Q: The target is the global transcriptional regulator CodY from Tumebacillus.

Target sequence: MELLSKTRVINKLLQRAEGMRVGFEELVGTLRDIVFCNVFLIHPDGAVLGHALAETSDFVQLPRDINGAHAAPRDFVQRMQREERTLMNIREATPFCAAGTGDTCWTMIPISSSNDRIGTLLLTRRSGEFTEEDVVLAEYSATVIGMEMMRQTLDRQIQEGRERSVVQMAVSSLSYSELEAVDHIFAELNGREGLLVASRIADRAGITRSVIVNALRKLESAGVVEARSLGMKGTHIKILNEKLMPMLEAIKSR

Starting nanobody: DVQLVESGGGLVQPGGSLRLSCVASGFIIGKYDMGWVRQAPGKGLEWVSEIDNRGGIDYADSVKGRFAISRDNAKNTLYLQMNRLKPEDTAVYYCARGEDFDGLEVYAGQGTQVTVSS

Predicted complex (target, then binder):
Amino acid sequence: MELLSKTRVINKLLQRAEGMRVGFEELVGTLRDIVFCNVFLIHPDGAVLGHALAETSDFVQLPRDINGAHAAPRDFVQRMQREERTLMNIREATPFCAAGTGDTCWTMIPISSSNDRIGTLLLTRRSGEFTEEDVVLAEYSATVIGMEMMRQTLDRQIQEGRERSVVQMAVSSLSYSELEAVDHIFAELNGREGLLVASRIADRAGITRSVIVNALRKLESAGVVEARSLGMKGTHIKILNEKLMPMLEAIKSR
Amino acid sequence: DVQLVESGGGLVQPGGSLRLSCVASGFIIGKYDMGWVRQAPGKGLEWVSEIDNRGGIDYADSVKGRFAISRDNAKNTLYLQMNRLKPEDTAVYYCARGEDFDGLEVYAGQGTQVTVSS
């Protein structure tokens, strides 16, 4: 009854993820509201991927790493990583407990994919022990969060493969002269973006202007670079596909 | 010989409109990047808008949404429709020509004066 209704709230978030992105903050916020606890989603490296607080800052702290980002201490992460099953109702201090507030009740749910730990879901509160129903909801939420983490990893891998394929096709379409011109073009940029004037490059390199223009048009048409006029100053060129320079360097090594 | 002749400027109140024209001779306007550049009193040349040889259009942030560039290839003429004019738009306006991936160049000529004043 109540458990079923709470489970359906989590299911609605999963249905929304099919049509639009759902951030980790929204996922952990939903669990906070259903179970009435503080929720922390922790990456295996210690980074806090998302958090939602049900208690005031007088009782909760958010540890930071040397760079100032929210992160759990390394020894706490290593301890949690050794636990393969849910730890329920532990009354020990955590790094997320404000100094002088004493021990909190916490529950830890490992998030794993194919026996690899991909995260940890930590629930804390001072207002009593977590029930078995609370833990069922948390474990279900951990599964939903794990699916979203894997989806984001897969999307990133697919995108990188697409970017590499686009660059490979674009560079393969360049003539021998156009490949030579590309060296001069990117020497002028001195980095990932810059201002160029095609006629000046042509004059300096002893290359026909049309070869430079054709090379740039092919790269622009493929979506590998972006060109924007700066009026009288020339054209601003920005490399959009980060796979371009490694591909060009590989070709030059042959 | 390449010539660009600007016209259509004048005195206008803030919020008013003007339409500038640039008649080109010695080349086919549609084969080049074409644009408008302006020079306010005591200042350097400022790029305003451009239409490339493939029909792509861009504007300076200060005029985006208020100005519209266009061309008529049959008349070999470039236009700039200026709406909701501000005192900051006061300048001599020149049309300019460039080739792909080159800068625009202003050719010798008088330009057309636009004055936005109460």

A: All structures and effects on binding here are computed estimates, not measurements.

Q: The first trial changes binder Asp102 to Leu, numbering sequentially along the chain. Could it weaken the interaction?

A: Yes, it is predicted to. Asp102, in the CDR3 loop, rests against target Val197, hydrogen-bonds to Ser199 and the backbone at Ala198 and Ser199, and forms a salt bridge with Arg209. The variant cannot be placed reliably, but a leucine side chain could supply none of those polar bonds.

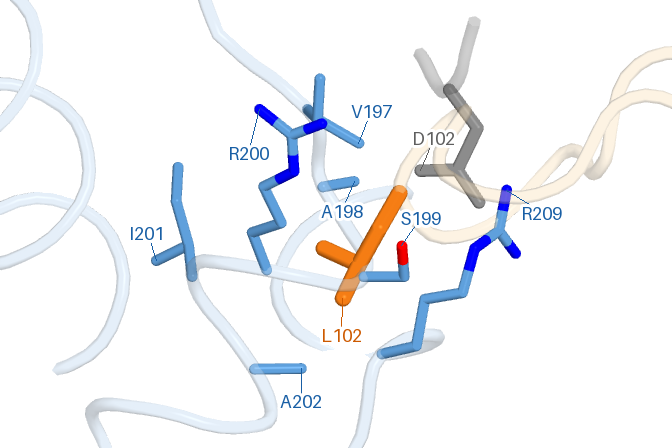
Asp102 to Leu is overlaid on the parent's pose near target Ala198, Ser199 and Arg209, with the old side chain gray, the new one orange and target residues blue. Here and below, any dashes link polar atoms that lie close in one sampled model; the description keeps to bonds found in a majority of the models.

Q: Claim: the Asp102 to Tyr variant and the parent, the best design so far, bind about equally. True or false?

A: False; the variant is predicted to bind worse. Its contacts are uncertain. Tyrosine can hydrogen-bond but is bulky and neutral, so both replacements suggest that a small acid suits the spot between target Ser199 and Arg209.

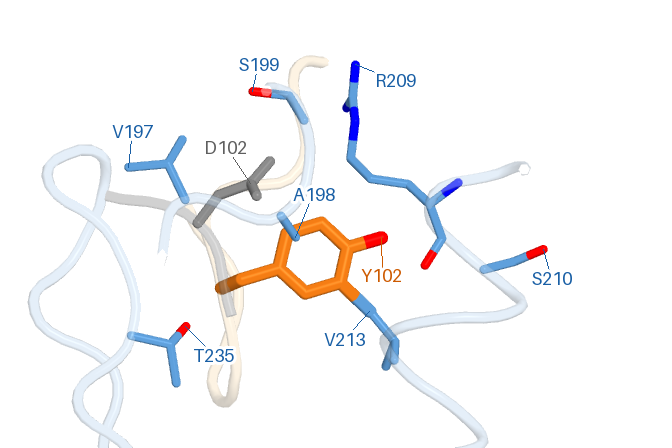
Asp102 to Tyr is shown with target Val197, Ser199 and Arg209.

Q: What is the expected affinity change for binder Phe101 to Val?

A: A decrease. Phe101 makes a backbone hydrogen bond with target Ala198 and nestles between helix residues Val213, Leu216 and Arg217 and strand residues Ala227, Thr235 and Ile237. No dependable pose emerges for valine, which is probably too short to fill this pocket.

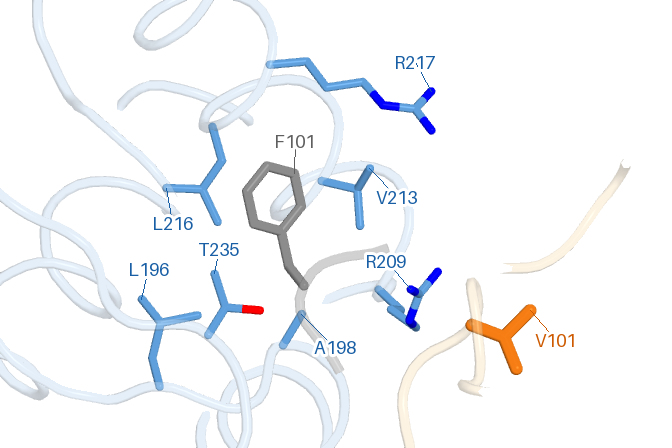
Phe101 to Val is overlaid on the parent's pose near target Val213, Leu216 and Arg217.

Q: Could binder Leu104 to Phe weaken the interaction?

A: Yes, the prediction is weaker binding. Leu104 lies against target Gly231 and Met232, with a backbone-to-backbone hydrogen bond to Gly231. The new arrangement is unclear, but a rigid ring may fit this close approach poorly, despite being hydrophobic too.

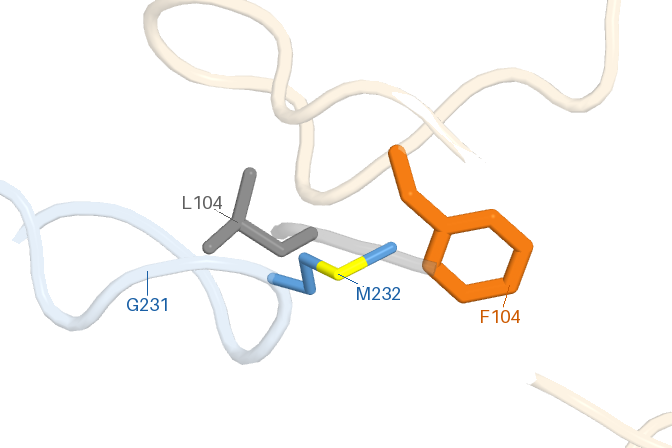
Leu104 to Phe is shown beside target Gly231 and Met232.

Q: Claim: a binder with Phe101 to Lys and Gly103 to Thr matches the parent. True or false?

A: False; its predicted binding is worse, and its pose is unresolved. Lysine would bring a charge into the largely nonpolar pocket of Phe101. Threonine adds bulk where glycine only grazes target Val197, Gly231, Met232 and Gly234. Either substitution could be responsible.

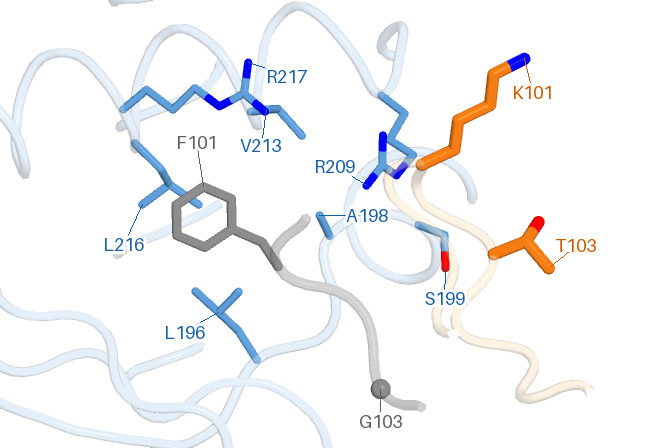
Phe101 to Lys with Gly103 to Thr is overlaid on the parent's pose near target Ala198, Val213 and Leu216.

Q: What affinity change is expected for binder Phe101 to Asn?

A: A decrease. Asparagine's contacts cannot be assigned, but a small polar amide presumably cannot replace the ring's broad packing against target Val213 and Leu216.

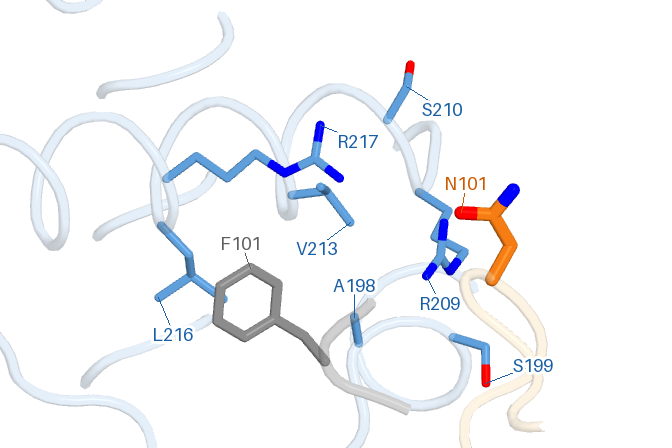
Phe101 to Asn is overlaid on the parent's pose among target Val213, Leu216 and Arg217.

Q: Could binder Glu50 to Tyr weaken the interaction?

A: Yes, that is the prediction. Glu50, at the base of CDR2, hydrogen-bonds to Ser229 on a target strand. The larger tyrosine may disrupt that bond, though there is no trustworthy pose to confirm it.

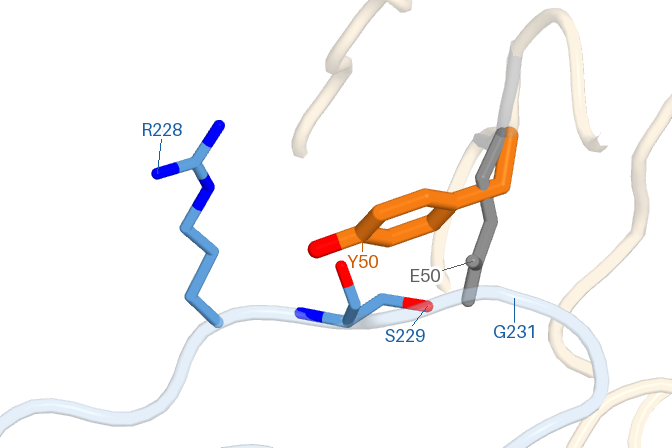
Glu50 to Tyr is overlaid on the parent's pose beside target Arg228, Ser229 and Gly231.

Q: Claim: binder Gly103 to Pro with Val106 to Thr leaves binding about equal. True or false?

A: False; modelled binding is worse. Gly103 only brushes the target around Met232, and binder Val106 makes no consistent contact. With the variant's placement uncertain, contacts do not explain the loss. Proline might distort CDR3, but the two effects cannot be separated.

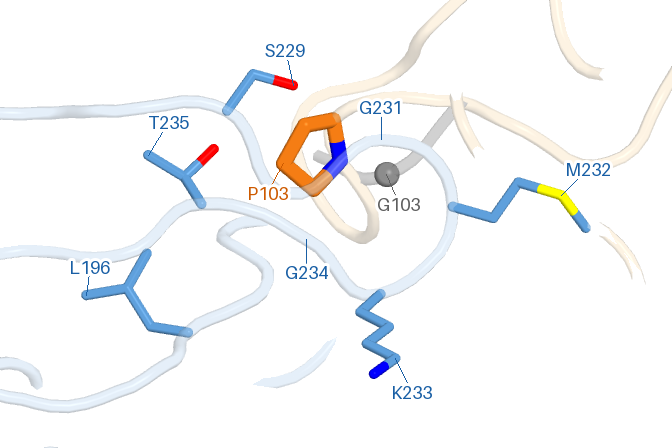
Gly103 to Pro is overlaid on the parent's pose near target Gly231, Met232 and Gly234.

Q: What is the expected affinity change for binder Gly56 to Arg?

A: An increase, so this variant becomes the parent. Gly56, in CDR2, has no lasting contact with the target. Arginine reaches a target strand, hydrogen-bonding to the Ala227 backbone and lying against Arg228. Those gains apparently outweigh having two positive charges close together.

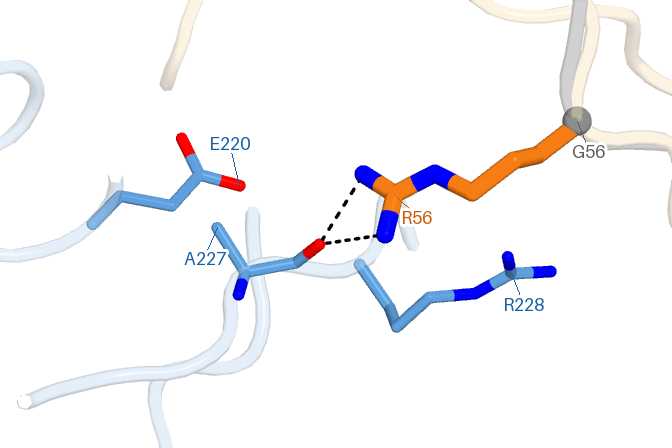
Gly56 to Arg is shown with target Glu220, Ala227 and Arg228, the old binder overlaid on the new pose.

Q: Could binder Arg56 to Met together with Phe101 to Arg weaken the interaction?

A: Yes, it is predicted to weaken it greatly, and no reliable pose remains. Methionine cannot reproduce an arginine side chain's hydrogen bonding near target Ala227, while arginine at 101 would put a charge in the ring's pocket. Both may contribute.

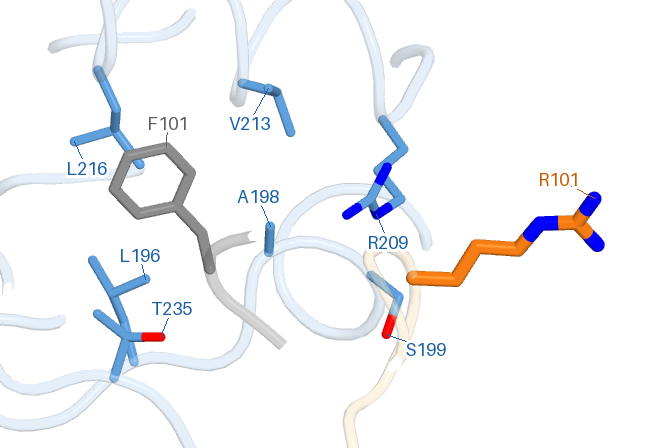
Phe101 to Arg is overlaid on the parent's pose near target Val213, Leu216 and Thr235.

Q: Claim: the binder with Asp100 to Ser and the parent bind about equally. True or false?

A: False; the variant is predicted to bind far worse. Asp100 makes a backbone hydrogen bond to target Arg209 and a salt bridge with Arg217. Serine's position is uncertain, but being neutral it cannot keep the salt bridge, which probably explains the drop.

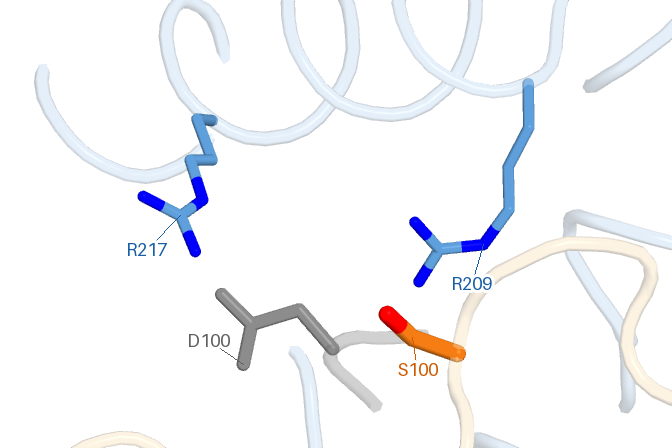
Asp100 to Ser is overlaid on the parent's pose beside target Arg209 and Arg217.

Q: What affinity change is expected from binder Ile57 to Gly plus Asp100 to Gly?

A: A large decrease. Ile57 only skims target Arg228, whereas Asp100 pairs with target Arg217. Losing that charge fits the serine result, but the new contacts are unknown, and either glycine might also loosen its loop.

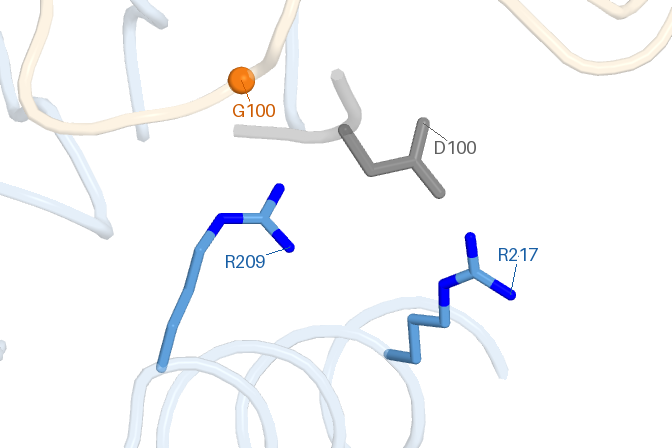
Asp100 to Gly is overlaid on the parent's pose near target Arg209 and Arg217.

Q: Could binder Asp100 to Glu weaken the interaction?

A: Unlikely; it is predicted to strengthen it, and Glu100 joins Arg56 in the parent. Glutamate keeps the backbone bond to target Arg209 and the salt bridge with Arg217, and now also packs against Arg217. The same charge with longer reach seems to fit better. Elsewhere, binder Asp58 gains a salt bridge with target Arg228, while binder Arg56 and Phe101 lose their packing against target Arg228 and Ile237, respectively.

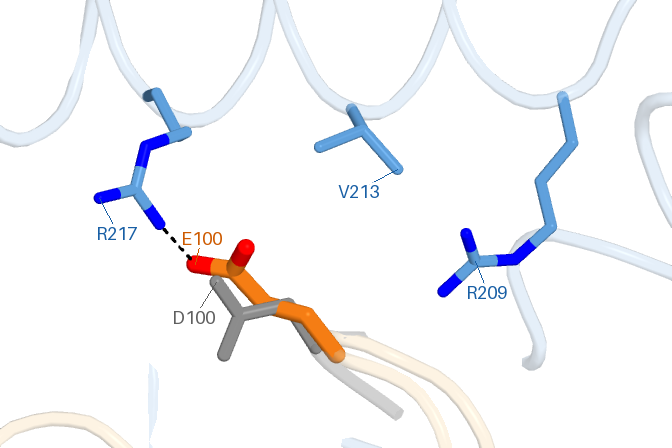
Asp100 to Glu is shown with target Arg209, Val213 and Arg217.

Q: Claim: binder Glu99 to Tyr leaves binding about equal. True or false?

A: True, as predicted, and the parent keeps Glu99. Both side chains lie against target Arg209, but the variant loses the salt bridges to it from binder positions 99 and 102. The contacts do not explain why this costs so little.

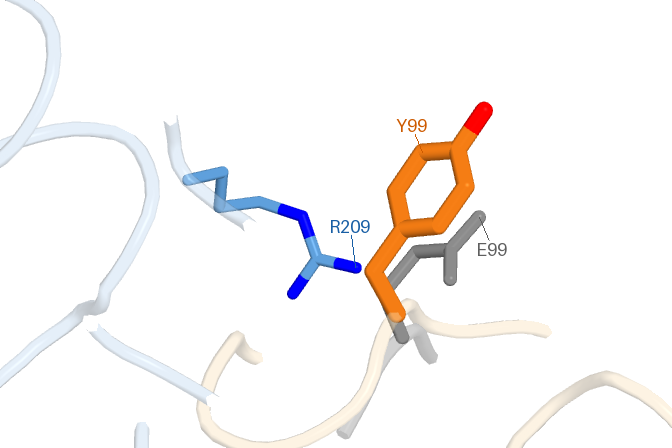
Glu99 to Tyr is shown beside target Arg209.

Q: What is the expected affinity change for binder Phe101 to Tyr with Gly103 to Asn?

A: An increase, and both pass into the parent. Tyr101 keeps the backbone bond to target Ala198 and the packing against Val213, Leu216, Arg217 and Ala227, though not Thr235. It adds hydrogen bonds to target Glu220 and the Arg217 backbone, suggesting that the pocket welcomes a polar tip on an aromatic ring.

Where glycine made only glancing contact, Asn103 settles against target Val197 and Met232 and hydrogen-bonds to the Met232 backbone. The backbone of binder Asp102 also gains a bond to target Thr235. Neither substitution is tested alone, so the credit belongs to the pair.

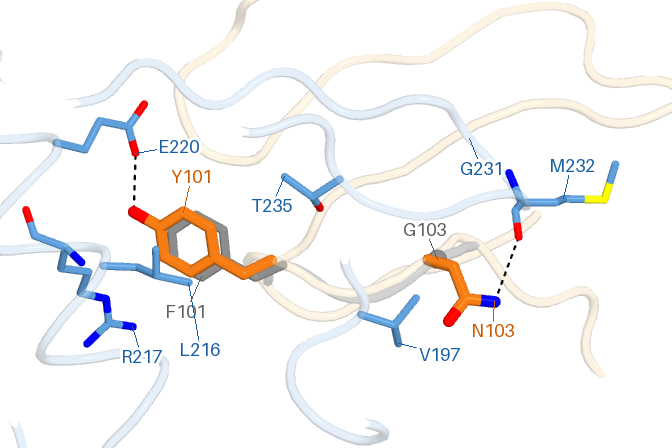
Phe101 to Tyr and Gly103 to Asn are shown with target Val197, Arg217, Glu220 and Met232.

Q: Could binder Leu104 to Arg weaken the interaction?

A: Yes, predicted binding is far weaker, so leucine stays. Leu104 joins binder Val37, Leu45 and Trp47 in a nonpolar patch around target Gly231 and Met232. The variant has no convincing pose, but a long, charged side chain probably suits that patch poorly.

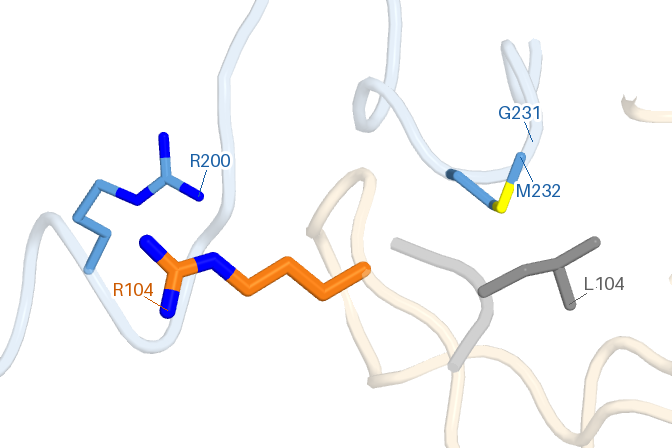
Leu104 to Arg is overlaid on the parent's pose near target Arg200, Gly231 and Met232.

Q: Which design is best overall?

A: The one carrying Gly56 to Arg, Asp100 to Glu, Phe101 to Tyr and Gly103 to Asn: DVQLVESGGGLVQPGGSLRLSCVASGFIIGKYDMGWVRQAPGKGLEWVSEIDNRGRIDYADSVKGRFAISRDNAKNTLYLQMNRLKPEDTAVYYCARGEEYDNLEVYAGQGTQVTVSS

It is predicted to bind far better than the start, with moderate confidence in the modelled interface. In that complex, binder Arg54 and Arg56 both form salt bridges with target Glu220.

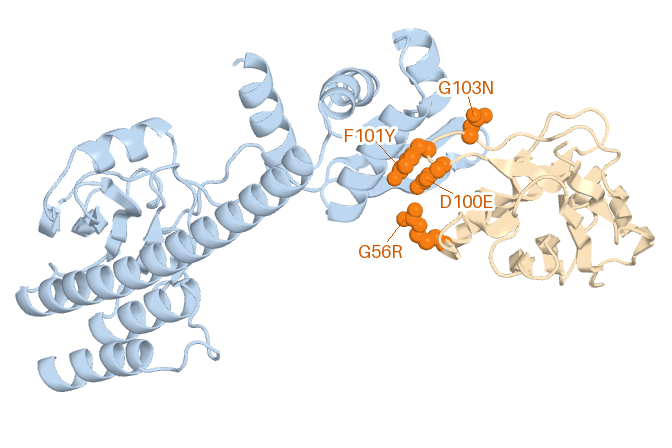
The final complex shows the target in pale blue and the binder in pale orange, with side chains that differ from the start as orange spheres.

Q: What does this target want from a binder?

A: The predictions favor an aromatic ring at binder position 101, against target Val213 and Leu216, flanked by acids: glutamate at 100 for target Arg217, and aspartate at 102 for target Ser199 and Arg209. Tyrosine at 101 paired with asparagine at 103 does best. They also favor leucine at 104 against target Met232, glutamate at 50 for target Ser229, and arginine at 56 to reach target Ala227 and Glu220. Position 99 tolerates tyrosine.

They argue against small or positively charged residues at binder position 101, removing the acid at 100 or 102, tyrosine at 50, and phenylalanine or arginine at 104.